# Side-chain swaps in a minibinder against a tail assembly chaperone

The target was a tail assembly chaperone from Enterobacterales.

Target sequence: MPKITVKEQSAPQPAASQEEKTVLTDSKGRHITLRELDPLEESRIFIAVGAANAANHTYMSGYAFPAAMVESIDDIDYQIPVNQAQIDGRLKHLGREGMLAIREYMIDAMKNAGLGASEDDVEQAAKN

Starting minibinder: SNSEVAVQSLFWMAYNMAAHVARNSKSKEERRREALIALRALKRFYVDTLGMSEDVFDKEMREIMKEAFEENGVSSKEAEEIVDEVFSES

The predicted pose of the binder on its target:
Amino acid sequence: MPKITVKEQSAPQPAASQEEKTVLTDSKGRHITLRELDPLEESRIFIAVGAANAANHTYMSGYAFPAAMVESIDDIDYQIPVNQAQIDGRLKHLGREGMLAIREYMIDAMKNAGLGASEDDVEQAAKN
Amino acid sequence: SNSEVAVQSLFWMAYNMAAHVARNSKSKEERRREALIALRALKRFYVDTLGMSEDVFDKEMREIMKEAFEENGVSSKEAEEIVDEVFSES
Repeated sequence: MPKITVKEQSAPQPAASQEEKTVLTDSKGRHITLRELDPLEESRIFIAVGAANAANHTYMSGYAFPAAMVESIDDIDYQIPVNQAQIDGRLKHLGREGMLAIREYMIDAMKNAGLGASEDDVEQAAKN
Repeated sequence: SNSEVAVQSLFWMAYNMAAHVARNSKSKEERRREALIALRALKRFYVDTLGMSEDVFDKEMREIMKEAFEENGVSSKEAEEIVDEVFSES
């Protein structure tokens, strides 16, 4: 009787409190903590940016969602944004340095997970 | 684990964007058009900006978009059809 055995909860499962928090250090020495967004939090981002920006997929992927993932910058905590002004303020607080740190972390994480680089089993093939 | 959180967050963005297309498009034609626009934006971000391999992007994003559609009210047949079309056009 598989009640639930269940694979059908919600597709993505929010990372409960069990996961390690991701903490970045940007070029100003600030500590930026990132969170995962669950489906409810996601819907709030689409509401927060308004209909025109929600349809702008480049803005959403490159700016709004990264900003929404920021849980804190040093001692300043951020909630899931509920309007455009909160997203804009967080982007302004992040600045070039904070946004670059998030981007570089995503690049590194993708590489470490094997998604961006071919495998590099080392010197076996790298001989002249 | 920090790498897993970041990768999961990246795939979450892709899933969430596809899910938004599924939930907010008003017709199959609109869904197909919005899916193509979303896919192109995600490709520019993940591949061009973040350095994801194109082969990995195509494989993972196809699966993510299909899953997001199916879990958000789109039949498996329509989801596969849209995914096949938008990847051939992207």

Every structure here was modeled, and every verdict on binding is a prediction from those models rather than a measurement.

## Trial 1: V21→T and A38→Y

In the starting binder, V21 on helix 1 grazed the target's H57, while A38 on helix 2 sat against it. Swapping both was predicted to destabilize the complex, so the start remained the current lead. The variant had no reliable placement on the target. A bulky tyrosine may have crowded H57, but this trial could not separate the two swaps.

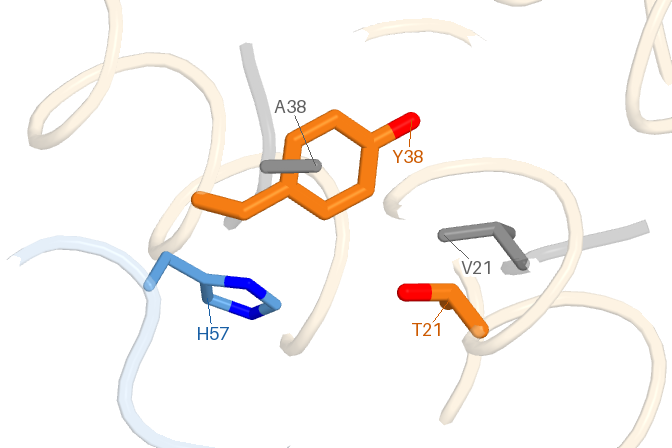
A38→Y and V21→T near target H57, with old side chains in gray, new ones in orange and target residues in blue. The close-ups each come from a single predicted structure, whose polar contacts are dashed; the description keeps to bonds found in a majority of the models.

## Trial 2: L50→K

Lysine replaced the binder's L50, which rested on target M106 and M110 from the end of helix 2. The variant was predicted to bind worse and was dropped. Its binding geometry was uncertain, but burying a charge against two greasy methionines would probably be costly.

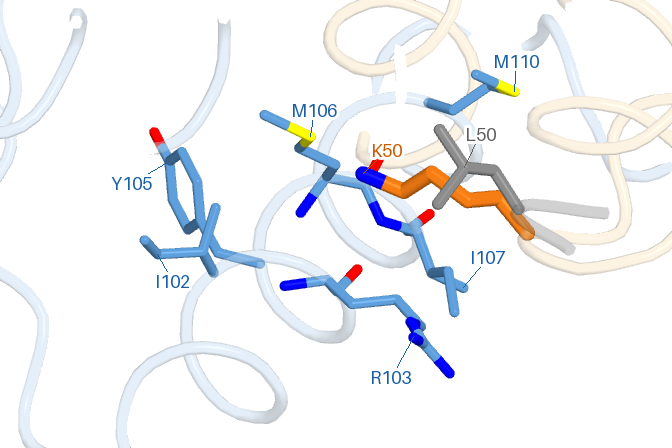
L50→K laid onto the earlier design's pose, near target R103, M106 and M110.

## Trial 3: A6→Q

A6, early in binder helix 1, lay against the target's Y105. Glutamine there was predicted to destabilize the complex, and alanine stayed. No dependable bound structure emerged, though a long polar side chain may simply not fit where a methyl group did.

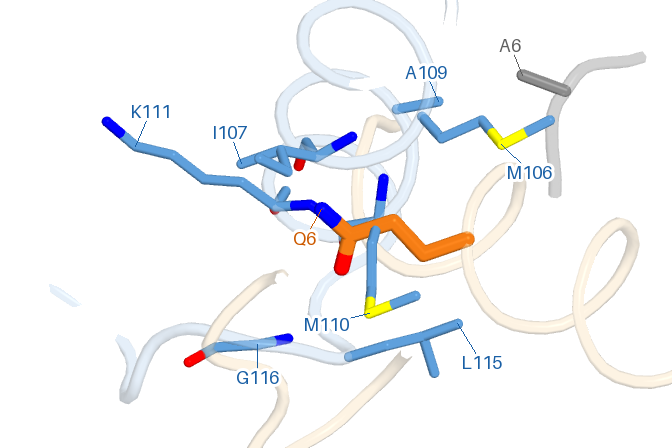
A6→Q laid onto the earlier design's pose, with target M106, A109 and M110 among the residues drawn.

## Trial 4: V21→A and E71→S

This trial trimmed the binder's V21, at the edge of target H57, along with E71 on helix 3, which had no consistent target partner. Predicted binding was worse, and neither swap was kept. The variant could not be placed with confidence, and such sparse original contacts do not explain the loss.

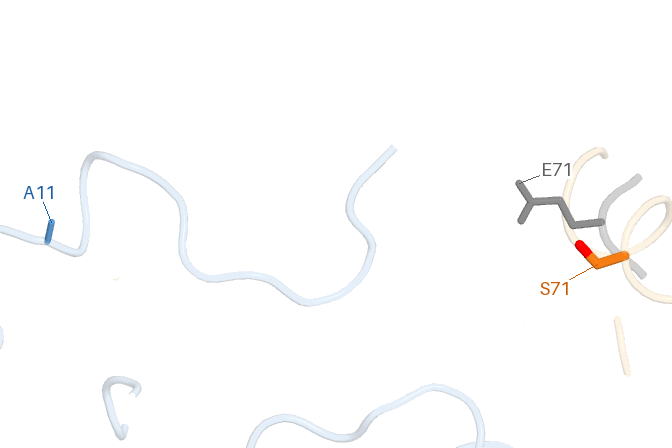
E71→S, shown with target A11.

## Trial 5: V7→Y and T49→E

V7 on binder helix 1 nestled among target A109, A113 and L115, and T49 on helix 2 leaned on target R103. Together, tyrosine and glutamate were predicted to destabilize the complex, leaving the current lead in place. The new contacts were unresolved. Tyrosine may have been too large for valine's niche, although either swap could have been responsible.

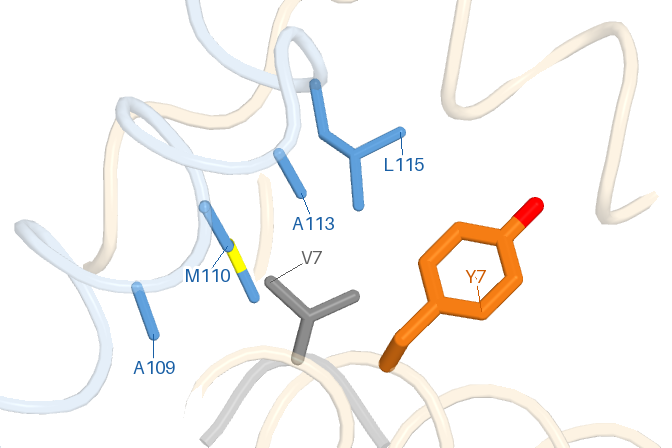
V7→Y beside target A109, M110, A113 and L115.

## Trial 6: V21→T

Here the binder's V21, in glancing contact with target H57, became threonine with no accompanying swap. Predicted binding was about the same, and valine was retained. Threonine, similar in shape, brushed H57 just as lightly. That points to A38→Y as the likelier source of trouble in trial 1.

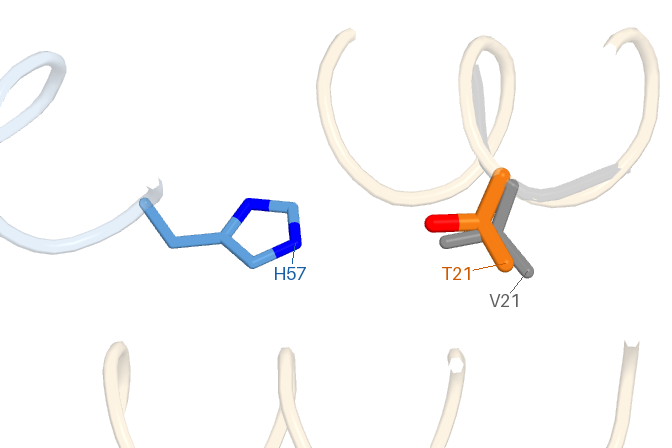
V21→T near target H57, with the old binder laid onto the new pose.

## Trial 7: I37→Y

I37 on binder helix 2 also skimmed the target's H57. A tyrosine in its place left the predicted stability of the complex essentially unchanged and was not adopted. The ring made only marginal contact with H57, suggesting that this position had room for bulk but gained little from it.

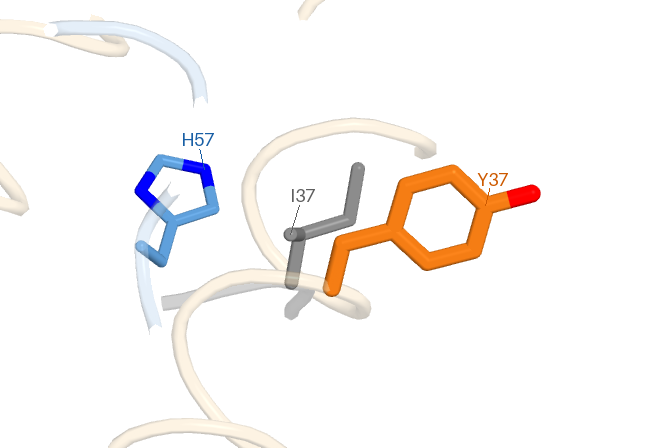
I37→Y next to target H57.

## Trial 8: S53→R

In the loop after binder helix 2, S53 formed a backbone-to-backbone hydrogen bond with target L115. Swapping it for arginine was predicted to stabilize the complex, and this variant became the current lead.

R53 kept that bond, added hydrogen bonds to the backbone of target G114 and G116, and lay along G116 and A117. Arginine's reach and hydrogen-bond donors probably let it engage parts of this target loop that serine was too short to touch.

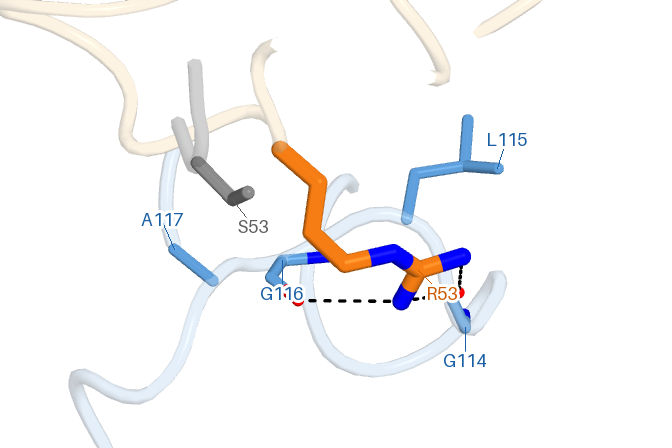
S53→R with target G114, L115, G116 and A117.

## Trial 9: E67→H

E67 on binder helix 3 touched the target's first residue, M1, and hydrogen-bonded to its backbone. With histidine there, the design was predicted to bind about as well as the current lead, which stood. H67 had no lasting target contact, while binder S9 gained a hydrogen bond to target E42. Either the changes offset each other or the hold on the chain end mattered little.

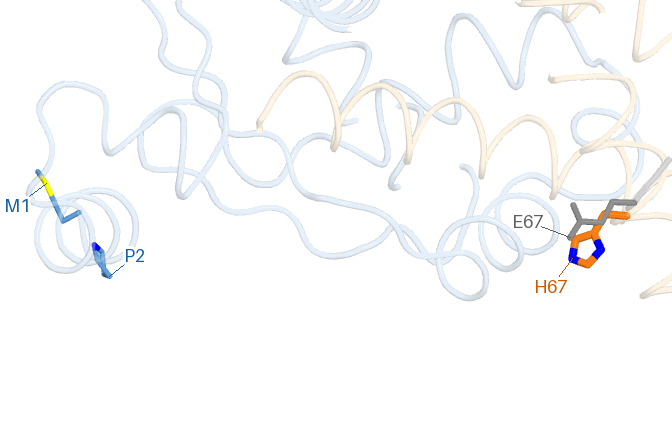
E67→H near target M1 and P2.

## Trial 10: V7→S

Serine replaced the binder's V7, which in the current lead contacted target A113 and L115. This single swap was predicted to destabilize the complex severely and was discarded. No trustworthy pose remained, but a small polar residue would likely give up valine's hydrophobic packing. Alongside trial 5, this hints at a need for a compact, nonpolar side chain.

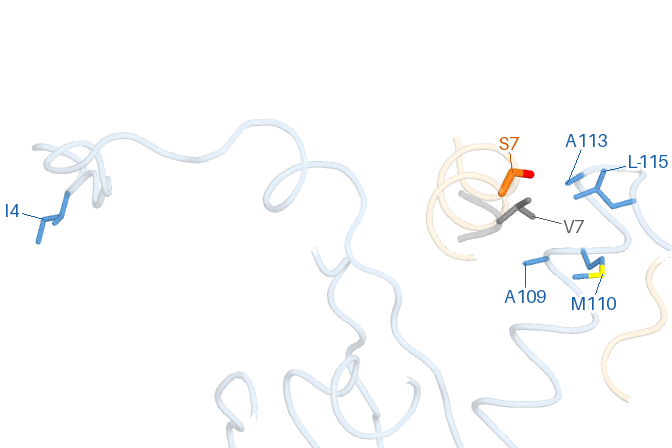
V7→S among target A109, M110, A113 and L115.

## Trial 11: W12→N

The large W12 on binder helix 1 lay against target M1, P2 and P39. Cutting it down to asparagine made no appreciable difference to predicted binding, so the current lead kept tryptophan. N12 only grazed target E36, L37 and E42, and binder N16 lost its contact with target S43. The tryptophan's packing apparently contributed less than its size suggested.

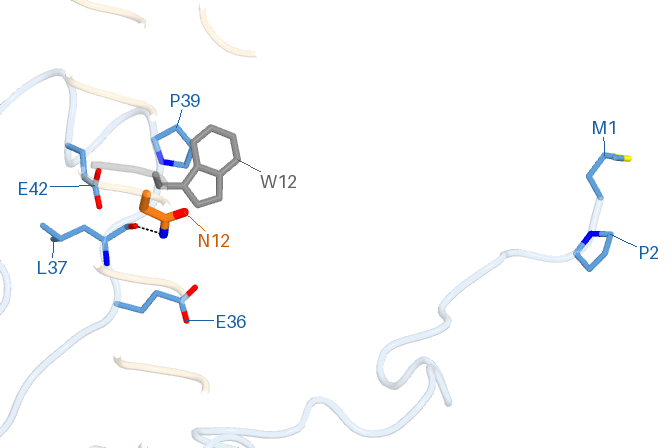
W12→N with target M1, P2, E36, L37, P39 and E42.

## Trial 12: N16→T and E60→D

N16 on binder helix 1 hydrogen-bonded to target E42 and pressed against both E42 and S43. E60 on helix 3 scarcely reached target K3. With threonine and aspartate in these positions, the design was predicted to bind far worse and was set aside. Its bound arrangement was unclear. Branched threonine may have disturbed the helix or the E42 contact, but E60→D was never tested alone.

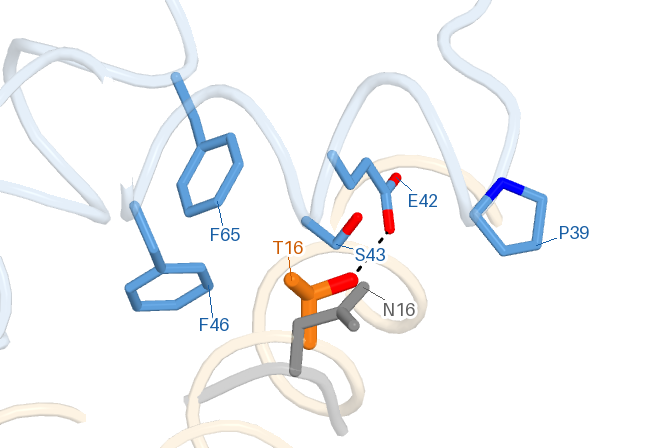
N16→T near target P39, E42, S43, F46 and F65.

## Trial 13: F45→P

The ring of F45, on binder helix 2, covered target S61 and G62. Proline was predicted to destabilize the complex greatly, and phenylalanine stayed. Modeling gave no convincing placement. The swap probably did double damage, removing a flat ring from a surface of small residues and breaking the helix's backbone hydrogen bonding.

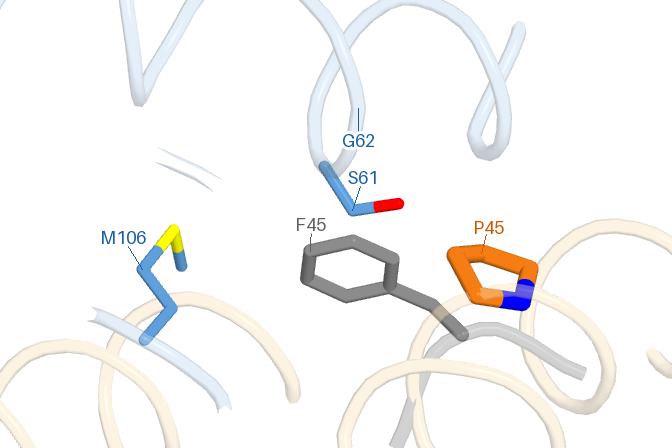
F45→P beside target S61, G62 and M106.

## Trial 14: M13→Y

M13 on binder helix 1 fitted against target S61 and F65, with its backbone hydrogen-bonded to target E42. The tyrosine variant was predicted to bind worse and went no further. Its contacts could not be assigned reliably, but a rigid ring may not follow a contour that flexible methionine can.

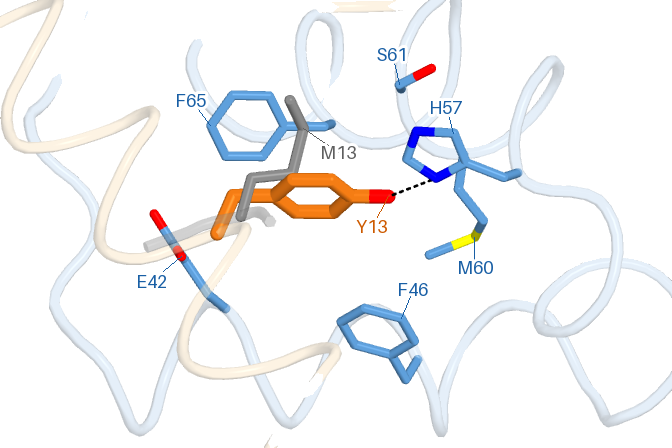
M13→Y amid target residues including E42, S61 and F65.

## Trial 15: D58→N

Asparagine replaced D58, a residue on binder helix 3 with no persistent target contact. Predicted binding held roughly level, and the current lead was unchanged. N58 found no steady partner either, so the charge here seemed unimportant. Binder S9 again gained a hydrogen bond to target E42, without evident benefit.

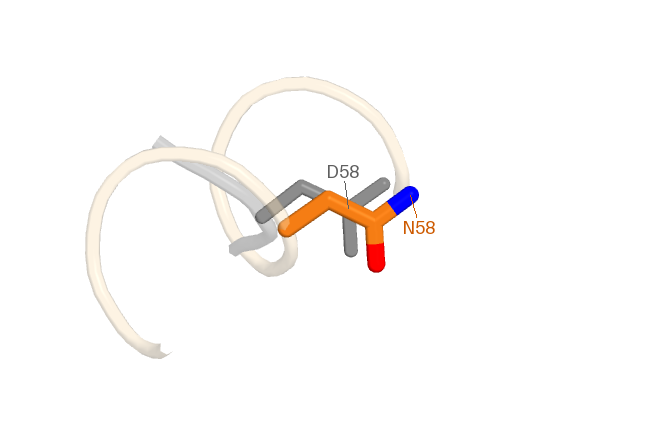
D58→N, with no target residue close enough to be drawn.

## Trial 16: V5→R

Near the start of binder helix 1, V5 sat against the target's acidic E36. The arginine variant was predicted to bind better and took over as the current lead, carrying R53 with it. R5 preserved the contact and added a salt bridge to E36. Giving that negative charge a positive partner is the likely explanation.

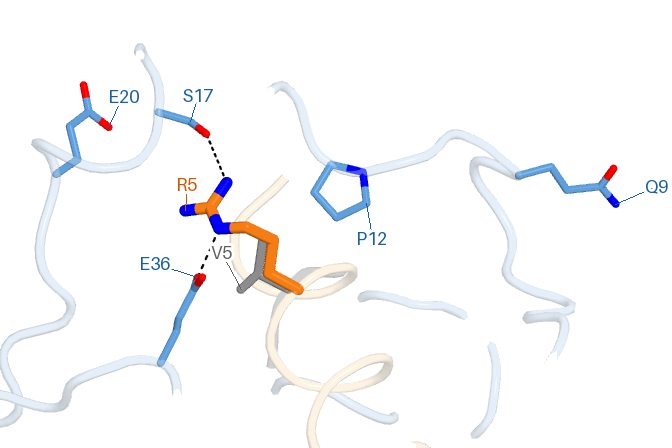
V5→R with target residues including E20 and E36.

## Trial 17: W12→N and N16→S

Two residues on binder helix 1 shrank together. In the current lead, W12 rested on target M1, P2 and P39, and N16 on target S43 and F46. The pair was predicted to stabilize the complex greatly, and both swaps were carried forward.

S16 hydrogen-bonded to target E42 and sat snugly against E42 and F46, while N12 only brushed E42. Binder M13 lost its backbone hydrogen bond to E42, and binder R53 lost its bond to target G116.

Since W12→N alone had changed little in an earlier lead, the gain plausibly came from serine or from the combination. Small, unbranched serine may present its hydroxyl to E42 more easily than threonine could in trial 12, though neither was tested by itself.

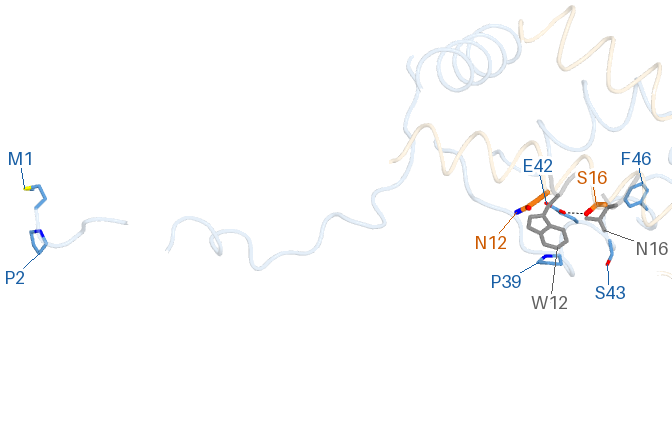
N16→S and W12→N with target M1, P2, P39, E42, S43 and F46.

## Trial 18: Y46→F

The binder's Y46, on helix 2, made only faint contact with target M110. Removing its hydroxyl gave a design that was predicted to bind better and became the current lead. The new phenylalanine settled against M110, probably because a fully nonpolar ring suits methionine. Packing also shifted around target L115, which gained binder M52 as a partner and lost binder F11 and V56.

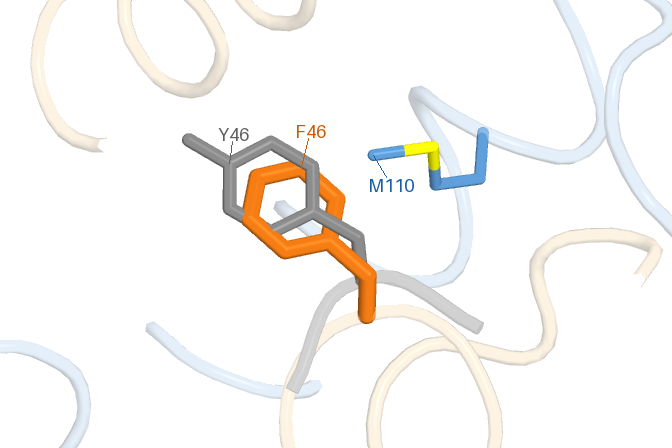
Binder Y46→F beside target M110.

## The final design

The best design overall combined V5→R, W12→N, N16→S, Y46→F and S53→R. It was predicted to bind far better than the start, with a confidently modeled interface.

Final sequence: SNSERAVQSLFNMAYSMAAHVARNSKSKEERRREALIALRALKRFFVDTLGMREDVFDKEMREIMKEAFEENGVSSKEAEEIVDEVFSES

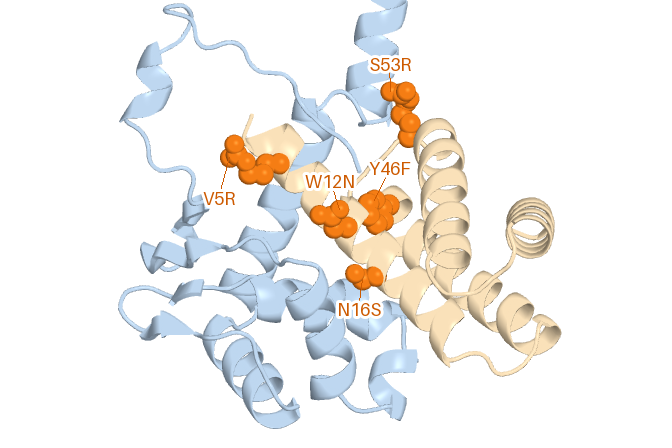
The whole final complex, with the target in pale blue, the binder in pale orange and side chains that differ from the start as orange spheres.

## What this target wants from a binder

The predictions favor nonpolar side chains against the target's Y105, M106, A109, M110 and L115. The binder supplied a small A6, a compact V7 and the larger L10, F46, L50 and M52. On the neighboring patch, they favor an aromatic ring at binder position 45 over target S61 and G62, and flexible methionine at position 13 against target S61 and F65. Binder position 38, facing target H57, probably needs to stay small.

Polar residues are favored where they have a specific partner. Binder R5 paired with target E36, and S16, accompanied by N12, hydrogen-bonded to target E42. Binder R53 held the backbone of the target's loop at G114 and L115, and in the final model it also formed a salt bridge with target D120.

The predictions argue against serine at binder position 7, lysine at 50, glutamine at 6, tyrosine at 13 and proline at 45. The single swaps tried at the peripheral positions 21, 37, 58 and 67 made little predicted difference.